Our target is a MaoC-like domain-containing protein from Bacillales.

Target sequence: MTYEDFSEGQLFQTPAVFMTKEEIMTFADQYDPQYFHVDEKRADKSHFNDIIASGFHTIGKVWAEFIKLDVLGEDCIGGLGADEIRWKRPVYPKDYLKADIQVTKIAADDQKNRGVVTLYFDVKNQKEKTVLTFFTDVVVAGSREQSN

Starting minibinder: MTYEEAMEVDISGMTSAELAEVRKALEIRVQDSRRAILALDDPNSPEGQRLQREYDAADQRVRGVDAVEDEIP

Predicted structure:
Amino acid sequence: MTYEDFSEGQLFQTPAVFMTKEEIMTFADQYDPQYFHVDEKRADKSHFNDIIASGFHTIGKVWAEFIKLDVLGEDCIGGLGADEIRWKRPVYPKDYLKADIQVTKIAADDQKNRGVVTLYFDVKNQKEKTVLTFFTDVVVAGSREQSN
Amino acid sequence: MTYEEAMEVDISGMTSAELAEVRKALEIRVQDSRRAILALDDPNSPEGQRLQREYDAADQRVRGVDAVEDEIP
Repeated sequence: MTYEDFSEGQLFQTPAVFMTKEEIMTFADQYDPQYFHVDEKRADKSHFNDIIASGFHTIGKVWAEFIKLDVLGEDCIGGLGADEIRWKRPVYPKDYLKADIQVTKIAADDQKNRGVVTLYFDVKNQKEKTVLTFFTDVVVAGSREQSN
Repeated sequence: MTYEEAMEVDISGMTSAELAEVRKALEIRVQDSRRAILALDDPNSPEGQRLQREYDAADQRVRGVDAVEDEIP
């Protein structure tokens, strides 16, 4: 989709995904080795009563499902950042996650034949409770053809 | 839902889906206020102070929504 193909208020939804305990521990050993992400015995004694996923792993897992929808595709020039990231609830190995996604803003730059599309992610578990929210800005090419 | 509606609506007894709609309206205002503050030459100006109060109020309301959702079985 070019930036002109997006509309403010437009909605997307990812399929449900989950992470196995092994996946969670493997990611966290490398990127977020807090004890409740990597050590089953210590996690069992924690307030979480089990291993929980790294918040950064949760972002990546859901983002990958959005990318697989091919909404951005070849017209995506890149990302500018993410804002207001809030991890609201622990994510357990048995949880299934879906993202509800809304286009909240489109900032056109017609001179450069591109726009910045702002997306709001609301990531919900199988109980429909929000586990993660964030905004992200992506730069998307325009559709303008050359004129004489 | 408008931000003004989200700030005023009675959220007790709402479902998680209804709370998500309230949260979305609030979080958009949180982001807009923060971006407006960051765009100012002087964040301590009267406008900066007004935007900071707006950010804080929206963020506090989000915490209230989260607390109501936490009590759903």

All the structures and binding effects you will hear about were computed, and none was measured.

We began with R35Y, in the binder's second helix. R35 formed salt bridges with the target's D83 and D137, while lying near the positive charge of its K105. The mutation was predicted to render the binder far less potent at binding the target. The tyrosine still hydrogen-bonded to both aspartates and rested against D83, but the salt bridges were gone, as was the one from binder E27 to target K88. Neutral hydrogen bonds were probably a poor substitute for a positive charge at this acidic spot.

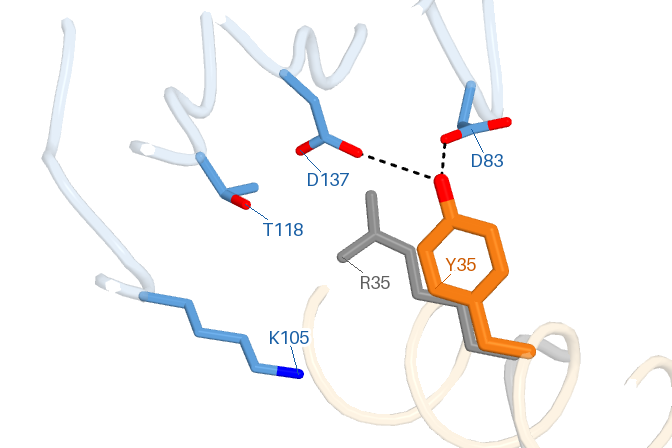
R35Y is shown with target D83, K105, T118 and D137, with the old side chain in gray, the new one in orange and the target's residues in blue. Throughout, dashed lines are the polar contacts of just the one model drawn; the text goes by what most predictions agree on, which may be fewer bonds.

Round two tried E69I, in the third helix. The glutamate lay against target R89 and K129, made a salt bridge with R89 and hydrogen-bonded to the backbone of T130. By prediction, E69I made the binder bind far worse. The variant could not be placed on the target with confidence, so we had no new contacts to read. An isoleucine side chain offers neither charge nor hydrogen bonds, which may explain the loss.

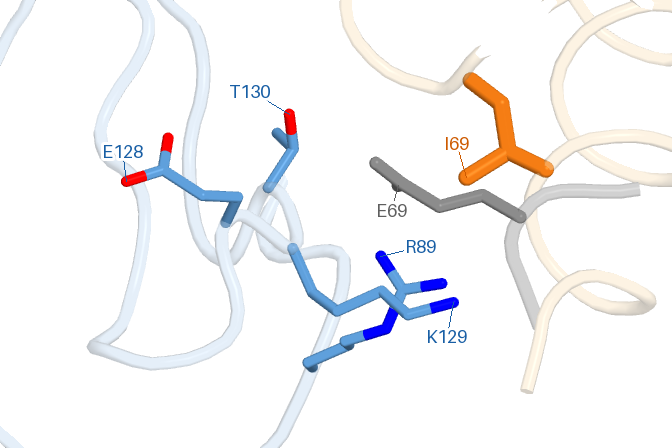
E69I is shown with target R89, E128, K129 and T130.

Round three was G64E, at a glycine in the same helix that had no lasting contact with the target. Of the two, the running best and the G64E variant, neither was clearly the better predicted binder. The glutamate found no partner either, so its charge presumably had little to act on. We stayed with the starting design.

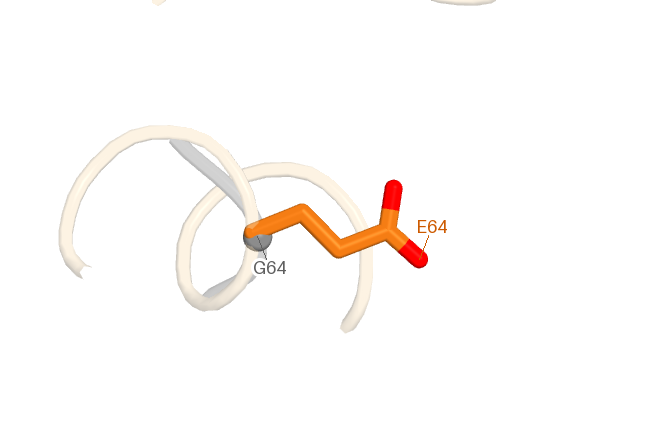
G64E is shown, with no target residue close enough to draw.

In round four came V30A, at a valine in the second helix that leaned on target E84. This mutation within the binding region was predicted to favor binding, and the variant became the running best. The alanine made no steady contact of its own. Nearby, binder E27 gained hydrogen bonds to target Y120 and T133 and packed against T133, while binder R34 lost its hold on target D83. Perhaps removing a greasy side chain from beside a carboxylate let the helix settle more comfortably.

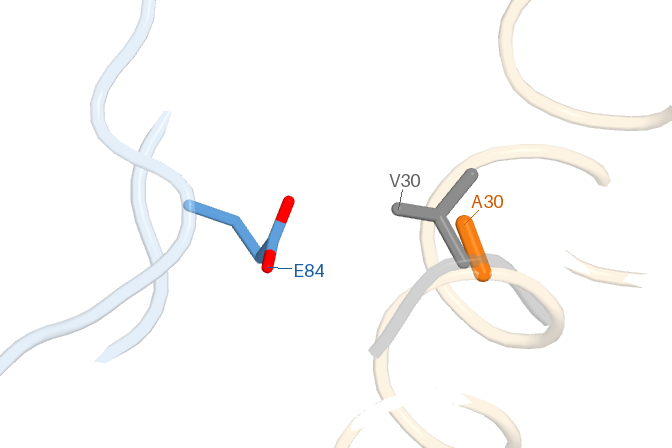
V30A is shown with target E84.

With V30A in place, round five tested E27N. Binder E27 had a salt bridge to target K88, hydrogen-bonded to Y120 and T133, and packed against Y120, T133 and F135. E27N rendered the binder neither more nor less potent in the prediction, and we did not keep it. The asparagine held on to Y120 and F135 but let go of K88 and T133, and elsewhere binder R34 lost its salt bridge to target E84. The contacts with the aromatic rings may therefore have mattered more than the reach to K88.

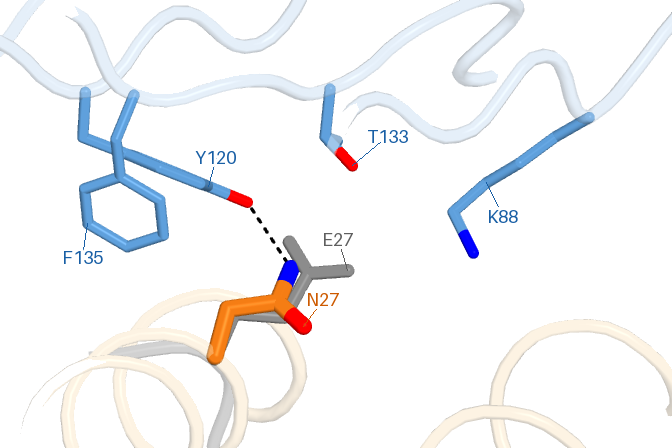
E27N is shown with target K88, Y120, T133 and F135.

Round six reversed a charge in the second helix with R23E. The arginine packed against target T130 and hydrogen-bonded to it, but it also sat near the target's positive K88 and R89. The computed verdict was that R23E made binding far worse. The glutamate did form a salt bridge with K88, yet the T130 contacts vanished. Binder E27 also lost its salt bridge to K88 and its hydrogen bonds to Y120 and T133, ending up near target R86 and the like-charged E84. It seems that relieving an apparent repulsion was not worth disturbing the surrounding network.

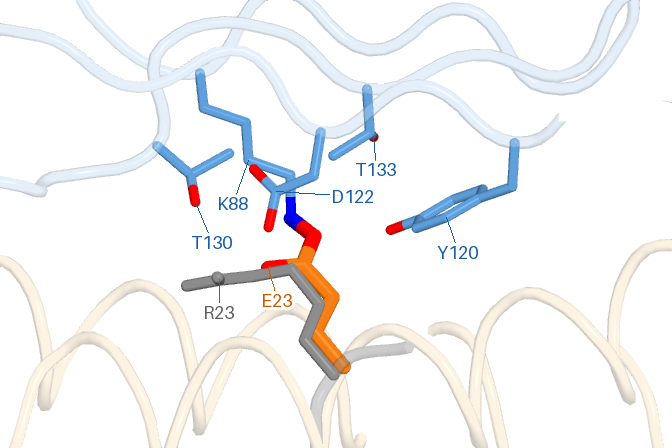
R23E is shown with target K88, Y120, D122, T130 and T133.

For round seven we had R34F, further along that helix, where the arginine formed a salt bridge with target E84. Between the running best and the R34F variant, the better predicted binder was the running best, by a wide margin. No reliable bound arrangement emerged for the variant. A plausible reading is that a nonpolar ring could not replace the positive partner of an acidic residue.

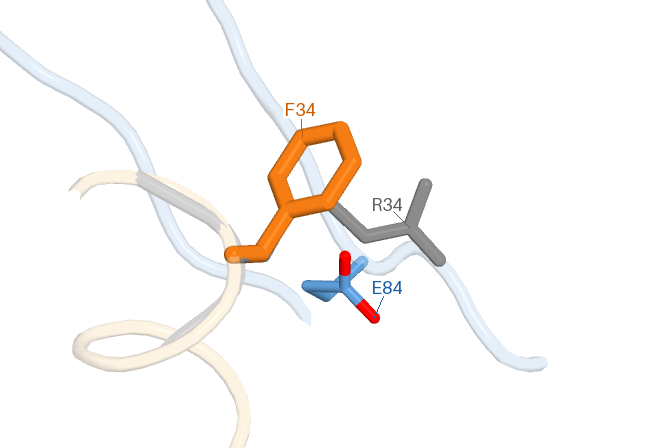
R34F is shown with target E84, the variant laid onto the earlier design's pose.

Round eight returned to binder position 69 with E69S. The glutamate still had its salt bridge to target R89, its packing against R89 and K129, and its hydrogen bond to the T130 backbone, and its own backbone now bonded to K129. This change in the binding region was predicted to disfavor binding strongly. Here too, the model could not say with confidence how the variant sat. Serine is polar but short and uncharged, so polarity alone was apparently not enough.

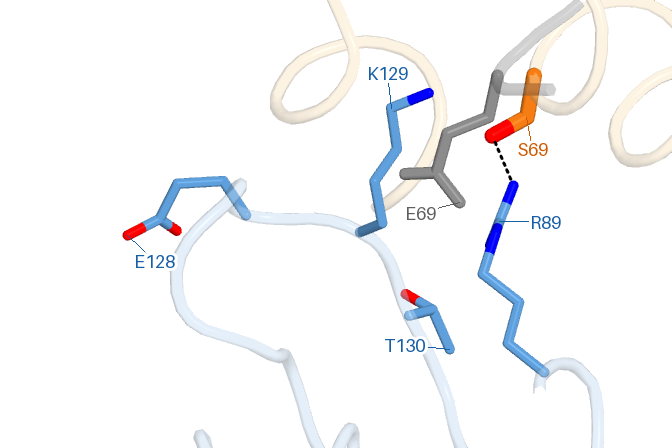
E69S is shown with target R89, E128, K129 and T130.

Round nine repeated E69I, now on the V30A background, replacing that same link to target R89, K129 and T130. The mutation was predicted to render the binder much less potent. This time we could see contacts, and the isoleucine only grazed K129. Binder R23 picked up a salt bridge to target D122, and the backbone of binder D70 bonded to K129, but binder S16 and I72 lost their packing against target E128 and K129, respectively. Taken together, the substitutions at 69 suggested that this loop region of the target needed a long, acidic side chain.

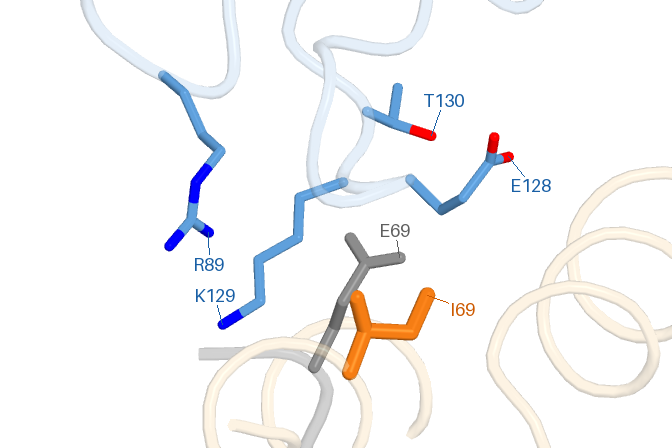
E69I, on the V30A background, is shown with target R89, E128, K129 and T130.

Round ten took us to the binder's C-terminus with P73E, where the proline just brushed target K129. According to the prediction, P73E made it bind about the same, so the running best stood. The glutamate formed no lasting contact, despite the nearby lysine. A chain end may simply be too mobile to hold a salt bridge.

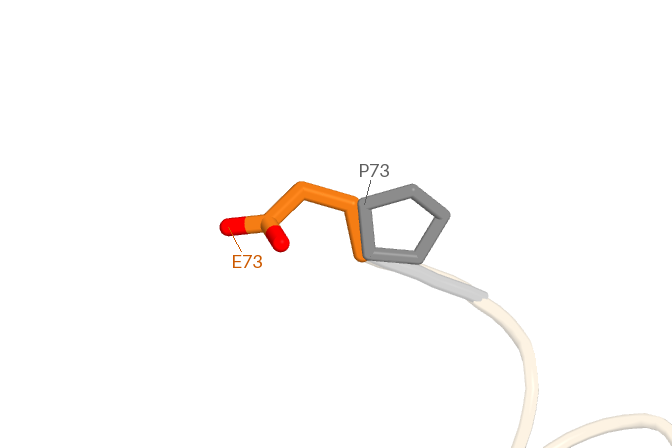
P73E is shown, with no target residue close enough to draw.

In round eleven the mutation was E27D, again replacing the glutamate that touched target K88, Y120, T133 and F135. Of the running best and the E27D variant, the better predicted binder was the variant, and we carried E27D forward with V30A. The aspartate kept the hydrogen bond to Y120 and the packing against Y120 and F135, while giving up K88 and T133. Notice that asparagine had made the same contacts with no gain, so the contacts alone do not explain this result. Possibly a shorter side chain helped only when it kept the negative charge.

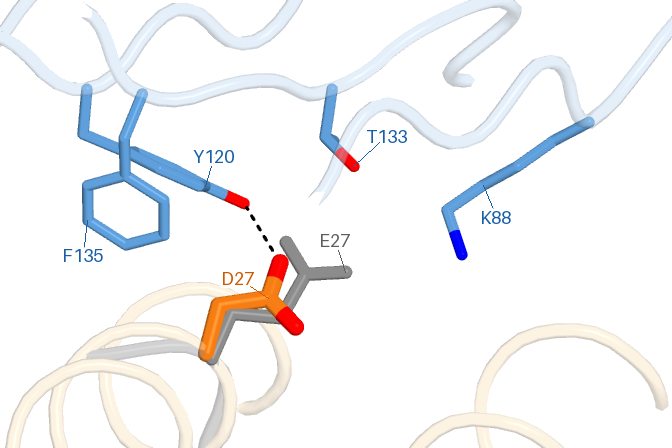
E27D is shown with target K88, Y120, T133 and F135.

Round twelve was A20S, at an alanine in the second helix that lightly touched target D122 and K124. At this edge of the binding region, the mutation had a roughly neutral predicted influence on binding and was set aside. The serine did gain a hydrogen bond to D122. Such a bond may do little more than replace one that the groups would otherwise make with water.

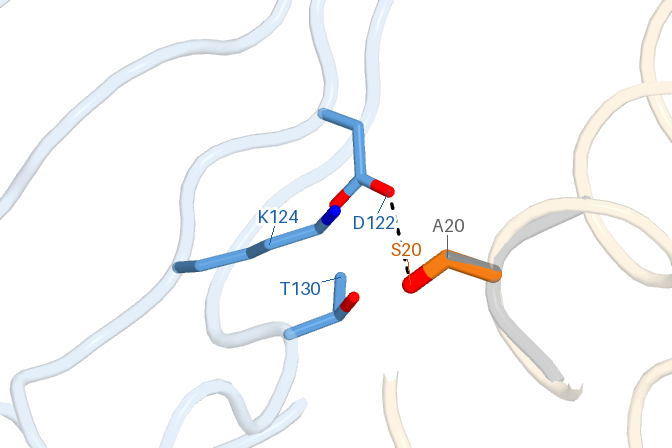
A20S is shown with target D122, K124 and T130.

Round thirteen tried E54V, in the third helix, where the glutamate had no regular partner on the target. The mutation left the binder neither more nor less potent, as modelled, and was not retained. The valine also stayed clear of the target, which is probably why swapping an acid for a hydrophobe mattered so little.

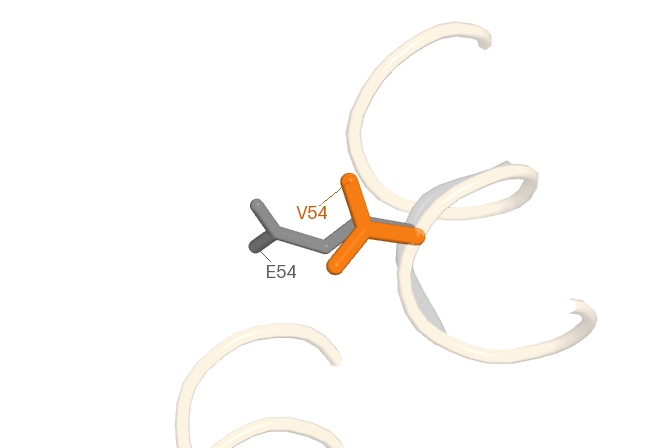
E54V is shown, with no target residue close enough to draw.

Round fourteen revisited the salt bridge between binder R34 and target E84, this time with R34D. The prediction was that the mutation made the binder bind worse. The aspartate placed a negative charge near E84, turning an attraction into a likely repulsion. Along with the phenylalanine result, that pointed to a need for positive charge here.

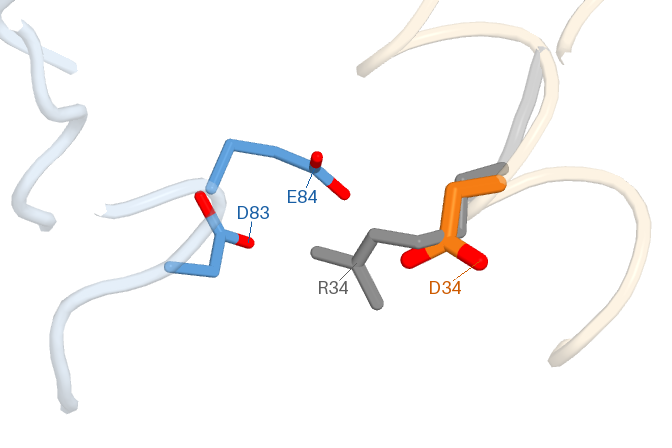
R34D is shown with target D83 and E84.

In round fifteen we had E8A, at a glutamate in the first helix with no consistent target contact. Comparing the running best with the E8A variant, neither came out clearly ahead in predicted binding, so the running best remained. The alanine made no steady contact either, and the position appeared to lie outside the interface.

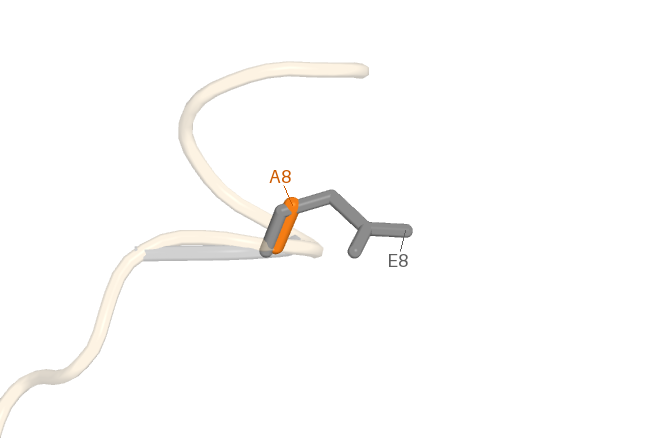
E8A is shown, with no target residue close enough to draw.

Round sixteen tested V62L, at a valine in the third helix that only skimmed target K88. This mutation on the fringe of the binding region was predicted to disfavor binding. The leucine had no steady target contact, although binder Q31 gained packing against target E84. These contacts do not account for the decline; the larger side chain may have disturbed how the binder's own helices fitted together.

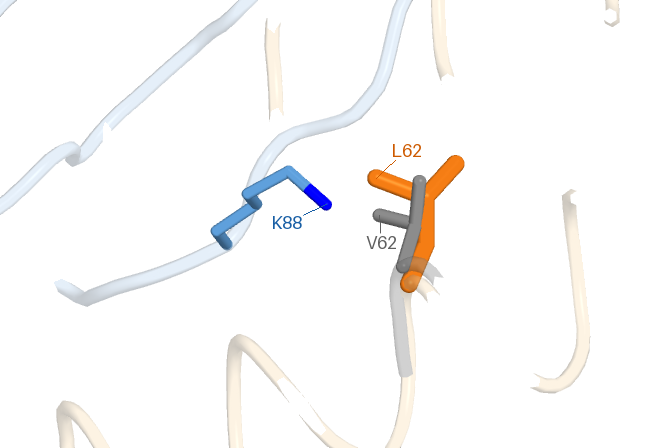
V62L is shown with target K88.

That left V30A+E27D as the best design overall, with a confidently modelled interface and far better predicted binding than the starting design.

Final sequence: MTYEEAMEVDISGMTSAELAEVRKALDIRAQDSRRAILALDDPNSPEGQRLQREYDAADQRVRGVDAVEDEIP

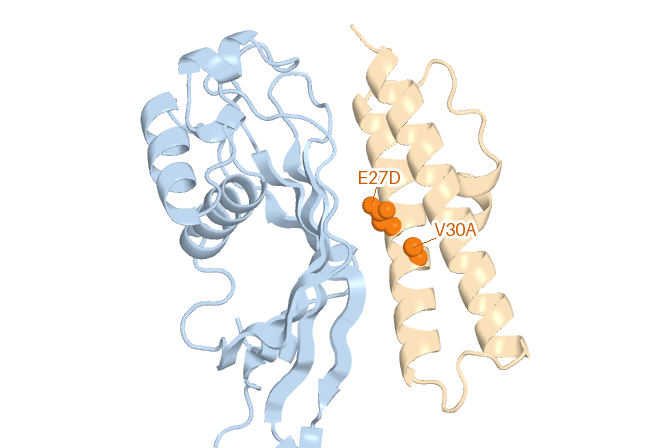
The whole final complex is shown with the target in pale blue, the binder in pale orange and the side chains that differ from the start as orange spheres.

So what does this target want from a binder? The predictions favor a second helix laid across the target's strands, with arginines at binder positions 34 and 35 facing the acidic E84, D83 and D137. They favor a small side chain at 30, and aspartate at 27 against target Y120 and F135. They also favor keeping binder R23 on target T130, despite the positive charges nearby, and a glutamate at 69 to engage target R89, K129 and T130.

Other binder residues supported the final modelled interface but were never varied. In the second helix, S16 met target E128, K24 met Q102 and Y120, I28 met T104 and F135, and Q31 met D83 and F135. Beyond it, Y55 hydrogen-bonded to target E84 and R86, D66 and D70 paired with K88 and R89, respectively, and I72 lay against K129.

The predictions argue against aromatic residues at binder positions 34 and 35, acids at 23 and 34, isoleucine or serine at 69, and leucine at 62. The changes tried at 8, 20, 54, 64 and 73 made little difference. And they caution against judging a mutation by the bonds it adds, since both retained mutations shortened a side chain and gave up direct contacts.